Interviewer: What is the target?

Designer: A cupin type-2 domain-containing protein from the Bacteroidota/Chlorobiota group, possibly just one domain of it. Our binder is an antibody Fv.

Interviewer: Here is the target sequence: MIVNNIFENLSDLDLSDEYIEKIFEGENVYVERIVSKAHCTKPGEWLKQELNEWVIVLSGRAVLSFEGEPDVKLKSGDYIFIPAHKLHRVKETSSEPNCVWLTFFFK

And the starting Fv: VH: QVQLVQSGGEVKKPGASVKVSCKASGYTFTRFSISWVRQAPGQGLEWMGWINPNNGFTNYEQKFQGRVTMTTDTSTGTAYMELRSLTSDDTAVYYCARDLYDEKNKAYSYFLAVWGQGTTVTVSS VL: DIQLTQSPDSLAVSLGERATINCKSSQSLQRMSASKAYLAWYQQKPGQPPKLLIYWASSRESGVPDRFSGSGSGTDFTLTISSLQAEDVAVYYCQQGLDLYYTFGGGTKVDIK

The predicted pose of the binder on its target:
């Protein structure tokens, strides 16, 4: 059995751009570790995907925006479900500490 | 050196099945999914599905669901793709391909970095 | 399914000139950041398997010449060959890896004028 740790080697990552790692690939699901350092969705751009998303902030903080809805602030330990096709954007992510996400994308 | 070597070309009649092999070498076979992609003569690339050798999970494109079976033999490091109930529309070159390991980020990804040489399957009466 | 539309279907470019290939997605290819999109570019020469050129929309694969660059975000992506060489004559495909089912664009054939 091989044990991995989501917080391992964070200081070694090249965060000039957002870090995205596929850590599990299963039937109808992808699981990703994402590390953001103040990275955010470009103003005026919106994300929409065909998969449902369940995401937890494991370290740091983030702000999500949803079209026509109040912003959602997430701190360490907070999680949210984003349904397939729901317009959203990452408005803000922390940099001290960096924002570490664990994200499930599934049908 | 990382390699995917496929079985030789085949000629089949309509209604038959074909099973293409893809022998992997130069890496830990169970750490990467294998995709199968086909290309009809003069046409573009068509992704058929992938198999994860570590757990046996498969994901088949909807068009092929029910006609395709992907398997692996971890003792030989070989992936297989079987396509049943062949028609002339299945005439194509069939490729296996392995996911990219992004060395810069030390991460597995969603892109196809290593390709087999292709296996031509011809379906004719 | 996520559909990728490439344009043009073909183009002819003089040696040493810039070639530009576009890929448009039916929906955004980003999940968390506008800077990183689940898009790759492949080169395919006659009788050969495809070769990965660009991943994450703009990251060049090892061994790919500097004249190849990728750009774009959201739904609109571009592959640029800054100075076309004879060995760059090929068909180029974009591919999305965002969805459970990967899809490819229809291809763009690049020839020397």
């Amino acid at each position: 059995m091989i044990v991995n740790n989501i917080f391992e080697n964070l200081s070694d990552l090249d965060l000039s751009d957002e870090y995205i790692e596929k850590i599990f690939e299963g039937e109808n699901v992808y699981v990703e570790r994402i590390v953001s350092k103040a990275h955010c969705t470009k103003p005026g751009e919106w994300l929409k995907q065909e998969l449902n998303e369940w995401v937890i902030v494991l370290s740091g903080r983030a702000v999500l925006s949803f079209e026509g809805e109040p912003d959602v602030k997430l701190k360490s330990g907070d999680y949210i479900f984003i349904p397939a096709h729901k317009l959203h954007r990452v408005k803000e992510t922390s940099s001290e500490p960096n924002c570490v996400w664990l994200t499930f994308f599934f049908k | 050196q990382v390699q995917l070597v496929q079985s030789g070309g085949e000629v089949k009649k309509p209604g038959a099945s074909v099973k293409v092999s893809c022998k992997a070498s130069g890496y830990t076979f169970t750490r990467f999914s294998i995709s199968w992609v086909r290309q009809a003569p003069g046409q573009g690339l068509e992704w058929m599905g992938w198999i994860n050798p570590n757990n046996g999970f498969t994901n088949y494109e909807q068009k092929f669901q029910g006609r395709v079976t992907m398997t692996t033999d971890t003792s030989t490091g070989t992936a297989y793709m079987e396509l049943r109930s062949l028609t002339s529309d299945d005439t194509a070159v069939y490729y296996c391909a392995r996911d990219l390991y992004d060395e810069k980020n030390k991460a597995y990804s969603y892109f196809l970095a290593v390709w087999g040489q292709g296996t031509t399957v011809t379906v004719s009466s | 399914d996520i559909q990728l539309t490439q344009s043009p279907d073909s183009l002819a470019v003089s040696l040493g000139e810039r070639a530009t290939i576009n890929c448009k997605s039916s929906q955004s290819l980003q999940r968390m950041s506008a800077s990183k999109a689940y898009l790759a570019w492949y080169q395919q020469k006659p009788g050969q398997p495809p070769k990965l050129l660009i991943y994450w929309a703009s990251s060049r694969e090892s061994g790919v010449p500097d004249r190849f660059s990728g750009s774009g975000s959201g739904t609109d992506f571009t592959l640029t060959i800054s100075s076309l060489q004879a060995e760059d004559v090929a068909v180029y495909y974009c591919q999305q890896g965002l969805d459970l089912y990967y899809t490819f664009g229809g291809g763009t054939k690049v020839d020397i004028k």

Where is the site?

Designer: On strands carrying Y19 to E25, Y30, E32 and F105, and the neighboring loops. H: and L: mark the antibody's heavy and light chains, each numbered sequentially; target residues have no prefix. Every structure and binding outcome here is computed, not measured.

Interviewer: Would L:A34→M/L:D99→S be worth keeping?

Designer: Not especially; predicted binding barely changes. In CDR-L1, methionine gives up alanine's packing on T41 and K42 and only grazes E18. In CDR-L3, serine removes a negative charge near E50 and keeps the backbone hydrogen bond to Y30. The effects may cancel.

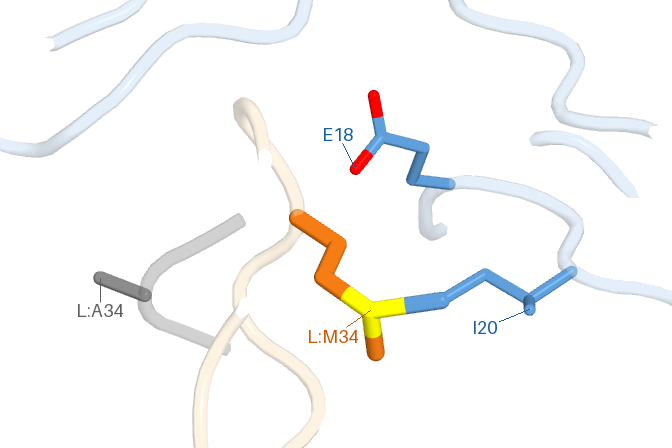
L:A34→M near E18 and I20, with the old side chain gray, the new one orange and target residues blue. The close-ups each come from a single predicted structure, whose polar contacts are dashed; the description keeps to bonds found in a majority of the models.

Interviewer: True or false: L:A34→S/L:S35→G would cost some predicted binding.

Designer: True, a loss is predicted. Position 34 keeps K42 but loses T41, and glycine cannot make serine's hydrogen bond to D17. L:Y38 gains packing on I20, apparently too little to compensate.

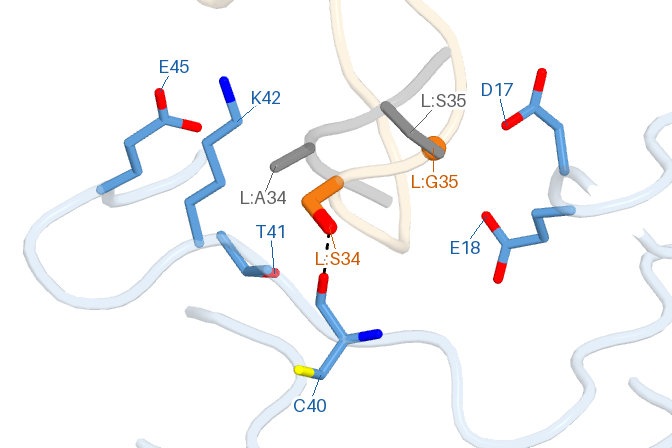
L:A34→S/L:S35→G with D17, T41 and K42.

Interviewer: I only have budget for improvements. Does H:F57→L/H:N105→Y/L:R31→F qualify?

Designer: It doesn't; predicted binding goes down. Leucine in CDR-H2 keeps G26 but loses F24. Tyrosine in CDR-H3 holds Y19 and adds D14. Phenylalanine packs on Q49 and F105 but forfeits arginine's salt bridge with E32. Either loss could outweigh the new packing.

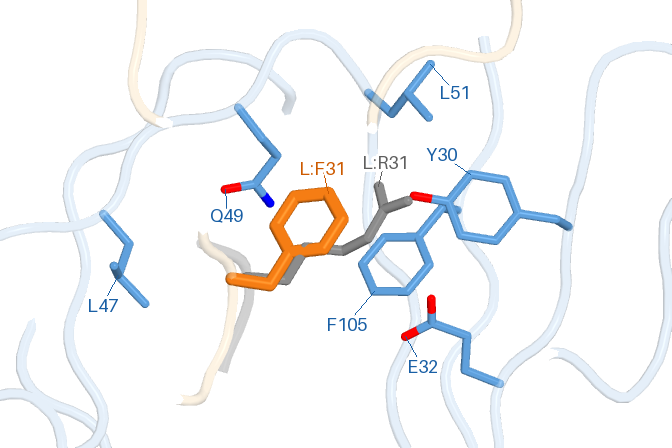
L:R31→F with E32, Q49 and F105.

Interviewer: Would you expect H:R31→T/H:Y110→S to bind less well than the baseline?

Designer: Yes, weaker binding is predicted. H:R31 only brushed I2, so losing that contact probably matters less. H:Y110 lay against K22, Y30 and E32 and hydrogen-bonded to E32, whereas little serine hardly reaches K22.

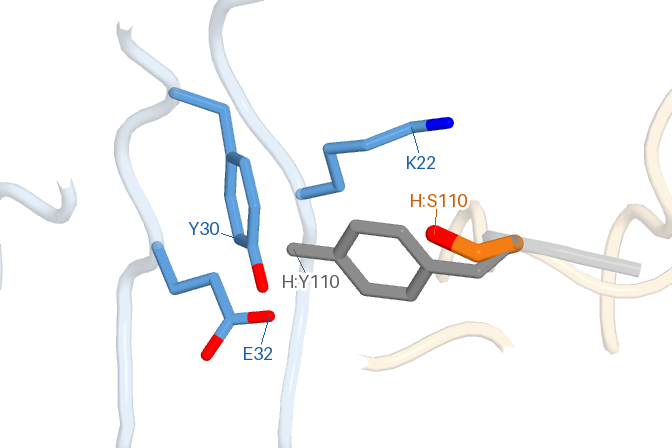
H:Y110→S with K22, Y30 and E32.

Interviewer: Is L:R31→S/L:S35→D worth adopting?

Designer: No, predicted binding falls sharply, and the variant has no reliable placement on the target. The substitutions remove the arginine that paired with E32 and put an acid where serine bonded to D17. Charge repulsion is plausible, but only an inference.

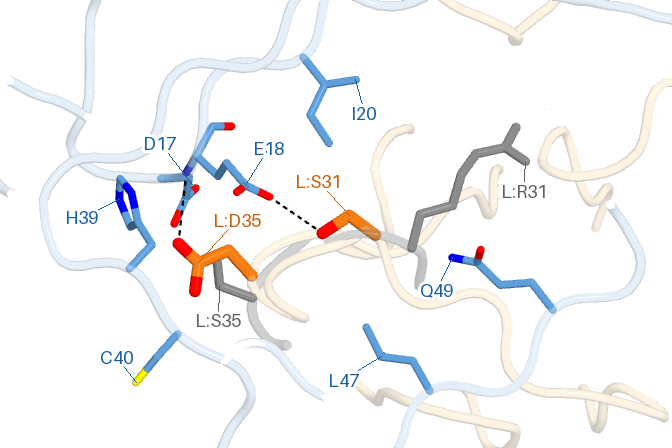
L:R31→S/L:S35→D with D17, E18 and Q49.

Interviewer: True or false: L:S28→D/L:L100→S would weaken predicted binding.

Designer: False; binding is predicted to hold. Position 28 stays peripheral. In CDR-L3, serine loses leucine's packing on N28, L51 and K107, but keeps Y30 and bonds to E25. H:N55 also gains a bond to E25's backbone, while L:Q27 loses one to E50's. It looks like an even trade, and the baseline stands.

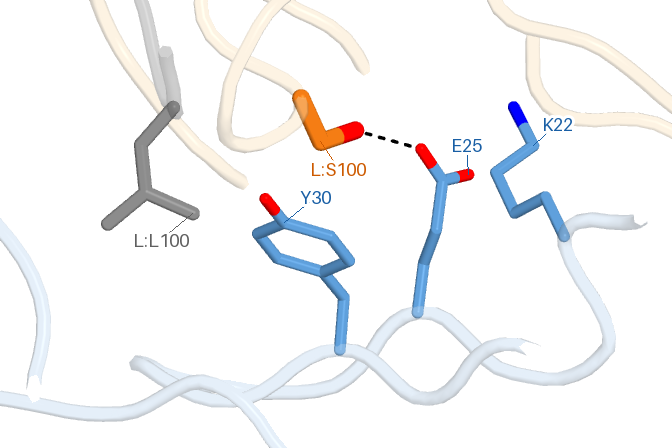
L:L100→S with K22, E25 and Y30.

Interviewer: Does H:N59→E/H:S109→D earn a place in my budget?

Designer: No; predicted binding drops steeply, with no dependable pose. H:N59 sat lightly against N28, and H:S109 made a backbone hydrogen bond to K22. Two more acids may be unwelcome along a stretch containing E21, E25 and E27.

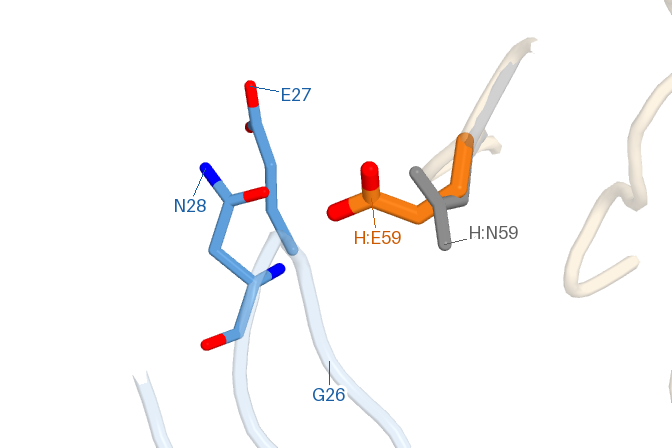
H:N59→E, overlaid on the baseline pose, near G26, E27 and N28.

Interviewer: Is weaker binding predicted for H:Y108→F/L:D99→N?

Designer: No, better binding is predicted, and this becomes the baseline. Position 108 goes from grazing K22 to a backbone-to-backbone hydrogen bond with it. Asparagine replaces an acid near E50 with an amide that bonds to E50 and packs on L51. It loses its backbone bond to Y30, but L:L98 and L:R31 now bond there. Serine at 99 brought no net gain in its variant, so removing the charge may not be the whole story.

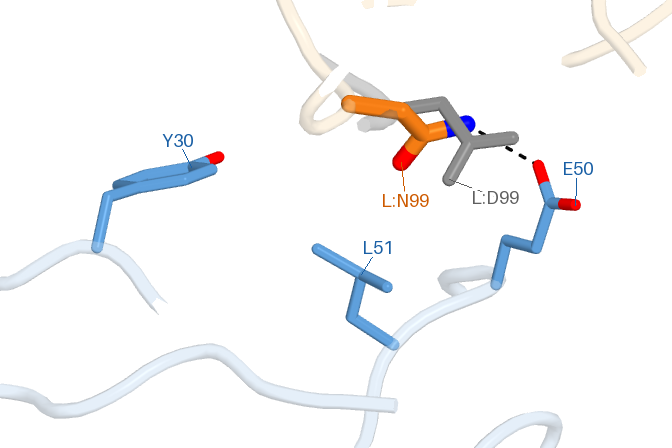
L:D99→N with Y30, E50 and L51.

Interviewer: Would you keep H:Y110→F/L:S35→V/L:Y38→G?

Designer: No, the predicted decline is large. Phenylalanine preserves the packing at 110, but both tyrosine hydrogen bonds to E32 disappear, and glycine makes no lasting contact. Valine exchanges the D17 bond for packing on H39. Stripping two partners from one carboxylate may be costly, though the three substitutions can't be separated.

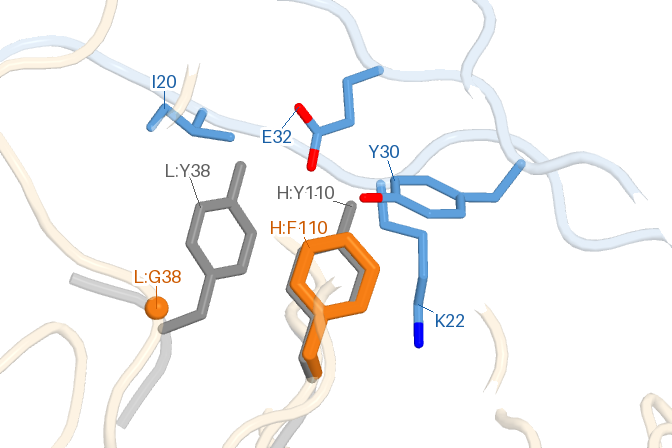
H:Y110→F/L:Y38→G with I20, K22, Y30 and E32.

Interviewer: True or false: L:S33→G/L:K36→G would sacrifice predicted binding.

Designer: True, and the predicted loss is large. Position 33 touches only lightly, before and after. L:K36 packed on D17 and I20 and bonded to E18's backbone; glycine merely skims I20. Two glycines may also leave CDR-L1 too flexible.

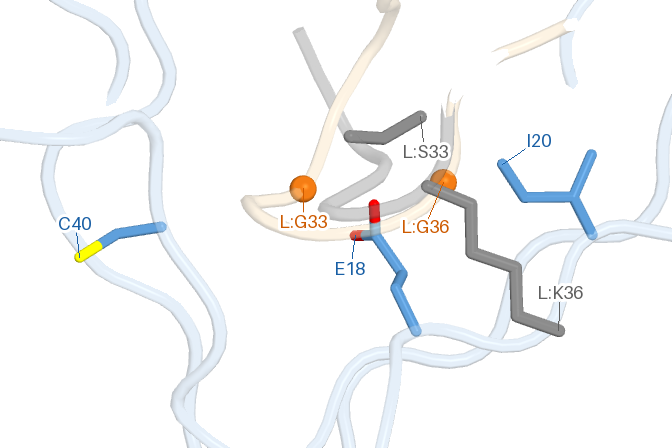
L:S33→G/L:K36→G with E18, I20 and C40.

Interviewer: Does H:N54→Y/L:G97→H/L:L98→Y qualify as an improvement?

Designer: It qualifies; predicted binding goes up, so all three carry forward. Position 54 goes from no steady contact to brushing M1. Histidine gives position 97 a hydrogen bond to E25, while H:S33 loses its own. Tyrosine at 98 keeps the backbone bond to Y30 and adds packing on Q49. The longer reach of CDR-L3 may explain the gain.

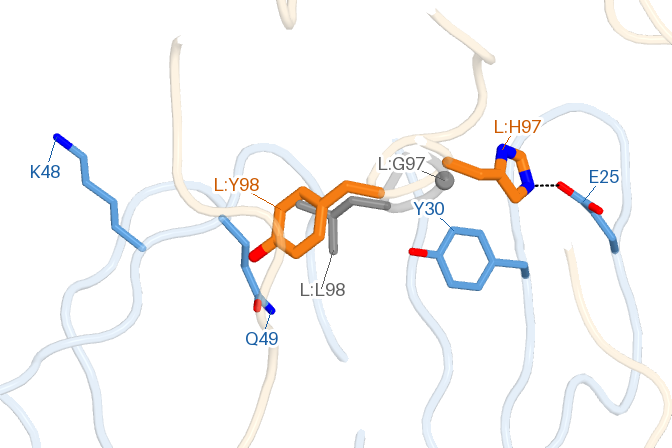
L:G97→H/L:L98→Y with E25, Y30 and Q49.

Interviewer: Would L:S33→A/L:S35→R be expected to bind less well?

Designer: No, it is expected to bind better, and becomes the baseline. Alanine keeps serine's current packing on H39, C40 and V90 and bonds to E18 through its backbone. Arginine holds D17 through its own backbone, bonds to C40's backbone and packs on K42. L:K36 gains a backbone bond to D17 too. The long side chain seems to bridge two target loops, without forming a salt bridge.

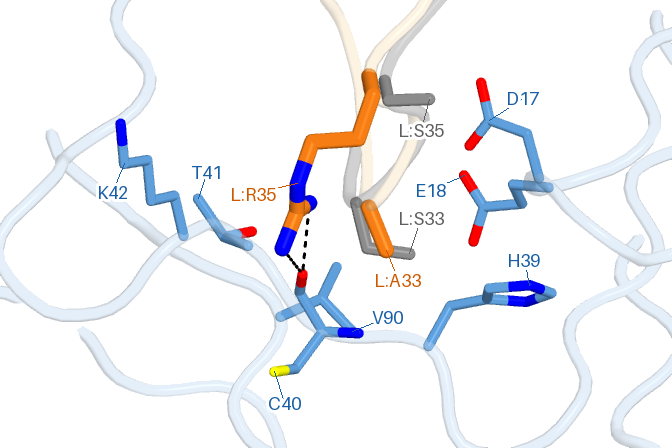
L:S33→A/L:S35→R with D17, E18, C40 and K42.

Interviewer: Is H:F57→Y/L:Q30→A worth keeping?

Designer: No, predicted binding declines. Position 30 grazes L47 either way. The ring at 57 trades F24 for E27 while keeping G26. Over in CDR-L1, L:R35 loses its bonds to D17 and C40, and L:K36 its bond to D17, so the cost may lie there.

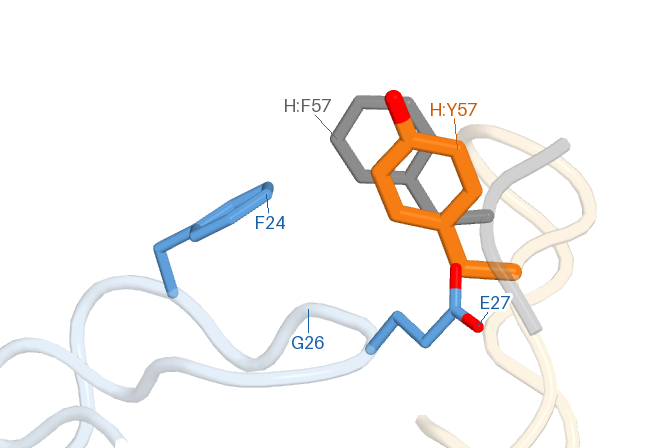
H:F57→Y with F24, G26 and E27.

Interviewer: True or false: L:S58→T/L:S59→T would give up some predicted binding.

Designer: False; predicted binding is retained, with no gain to carry forward. These CDR-L2 positions make no steady target contact as serine or threonine, so the extra methyl groups presumably have nothing to meet.

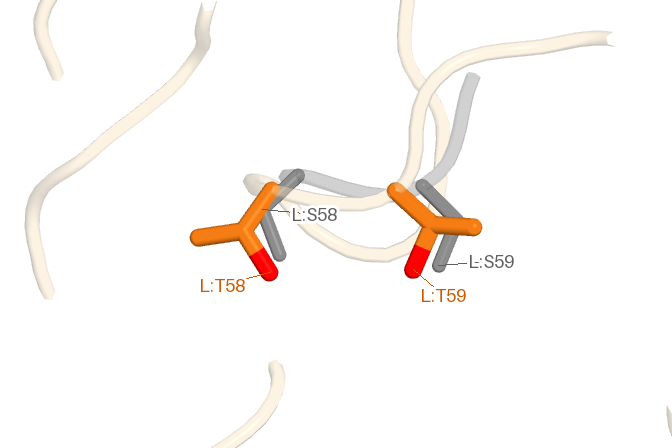
L:S58→T/L:S59→T, with no target residue close enough to draw.

Interviewer: Should my budget cover L:Q30→A/L:Y38→F?

Designer: No; predicted binding is flat. Position 30 still skims L47. Phenylalanine keeps the packing on I20 and loses the E32 hydrogen bond, but L:R31 picks up a salt bridge with E32, perhaps compensating. Since L:Q30→A is tolerated here, H:F57→Y looks the likelier cause of the earlier decline.

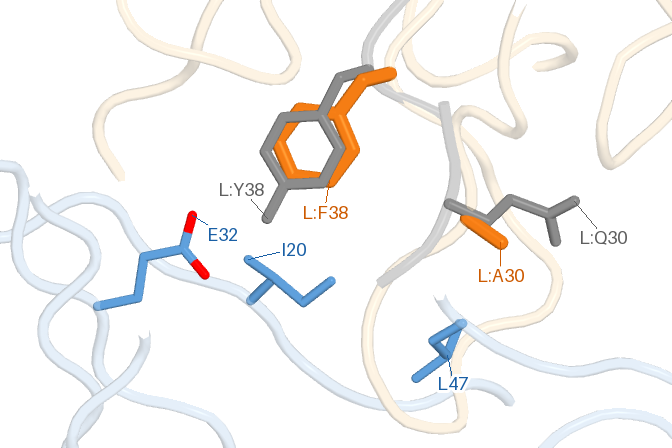
L:Q30→A/L:Y38→F with I20, E32 and L47.

Interviewer: Would weaker binding be expected from H:F57→Y/H:D99→T/L:Q30→A?

Designer: Yes, much weaker binding is predicted. Tyrosine packs on F24 and G26 this time, and position 30 stays marginal. Threonine loses the CDR-H3 salt bridge with K22, and CDR-L1 sheds contacts with D17, K42 and V90. Only H:D99→T separates this from the milder H:F57→Y/L:Q30→A variant, which suggests the salt bridge is worth having despite the like charge of nearby E25.

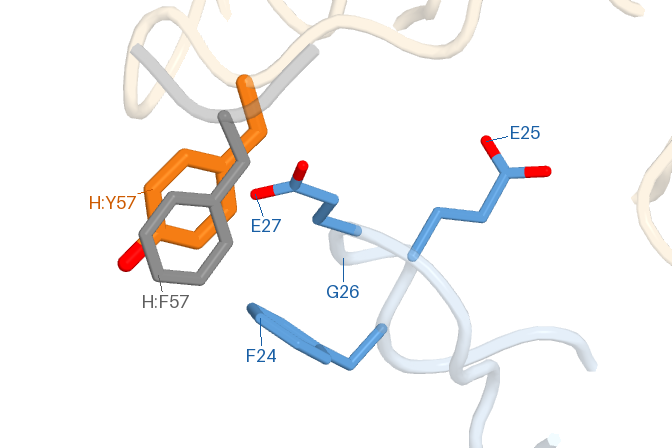
H:F57→Y with F24, E25, G26 and E27.

Interviewer: Which design is best overall?

Designer: The one carrying H:N54→Y/H:Y108→F/L:S33→A/L:S35→R/L:G97→H/L:L98→Y/L:D99→N. It is predicted to bind far better than the start, with a confidently modelled interface. The bonds from L:H97 to E25 and L:N99 to E50 don't persist in it, so treat those cautiously.

Its sequence is: VH: QVQLVQSGGEVKKPGASVKVSCKASGYTFTRFSISWVRQAPGQGLEWMGWINPYNGFTNYEQKFQGRVTMTTDTSTGTAYMELRSLTSDDTAVYYCARDLYDEKNKAFSYFLAVWGQGTTVTVSS VL: DIQLTQSPDSLAVSLGERATINCKSSQSLQRMAARKAYLAWYQQKPGQPPKLLIYWASSRESGVPDRFSGSGSGTDFTLTISSLQAEDVAVYYCQQHYNLYYTFGGGTKVDIK

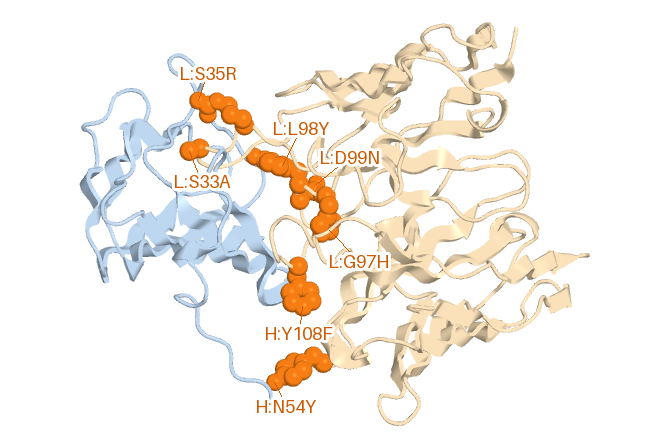
The final complex, with the target pale blue, the binder pale orange and side chains that differ from the start as orange spheres.

Interviewer: So what does this target want from a binder?

Designer: The predictions favor an acid at H:99 for K22, a tyrosine at H:110 against K22, Y30 and E32, and CDR-H3 backbone bonds to Y19 and K22. They favor phenylalanine at H:57, over F24 and G26.

In CDR-L1, they favor arginine at L:31 near E32 and F105, alanine at L:33, arginine at L:35 reaching C40 and K42, lysine at L:36, and an aromatic ring at L:38 on I20. In CDR-L3, they favor histidine at L:97, tyrosine at L:98 against Q49, and a neutral amide at L:99 near E50 and L51. Most of these preferences come from combined substitutions.

They disfavor glycines in the contacting part of CDR-L1, leaving E32 short of polar partners, and new acids facing D17 or the stretch from E21 to E27.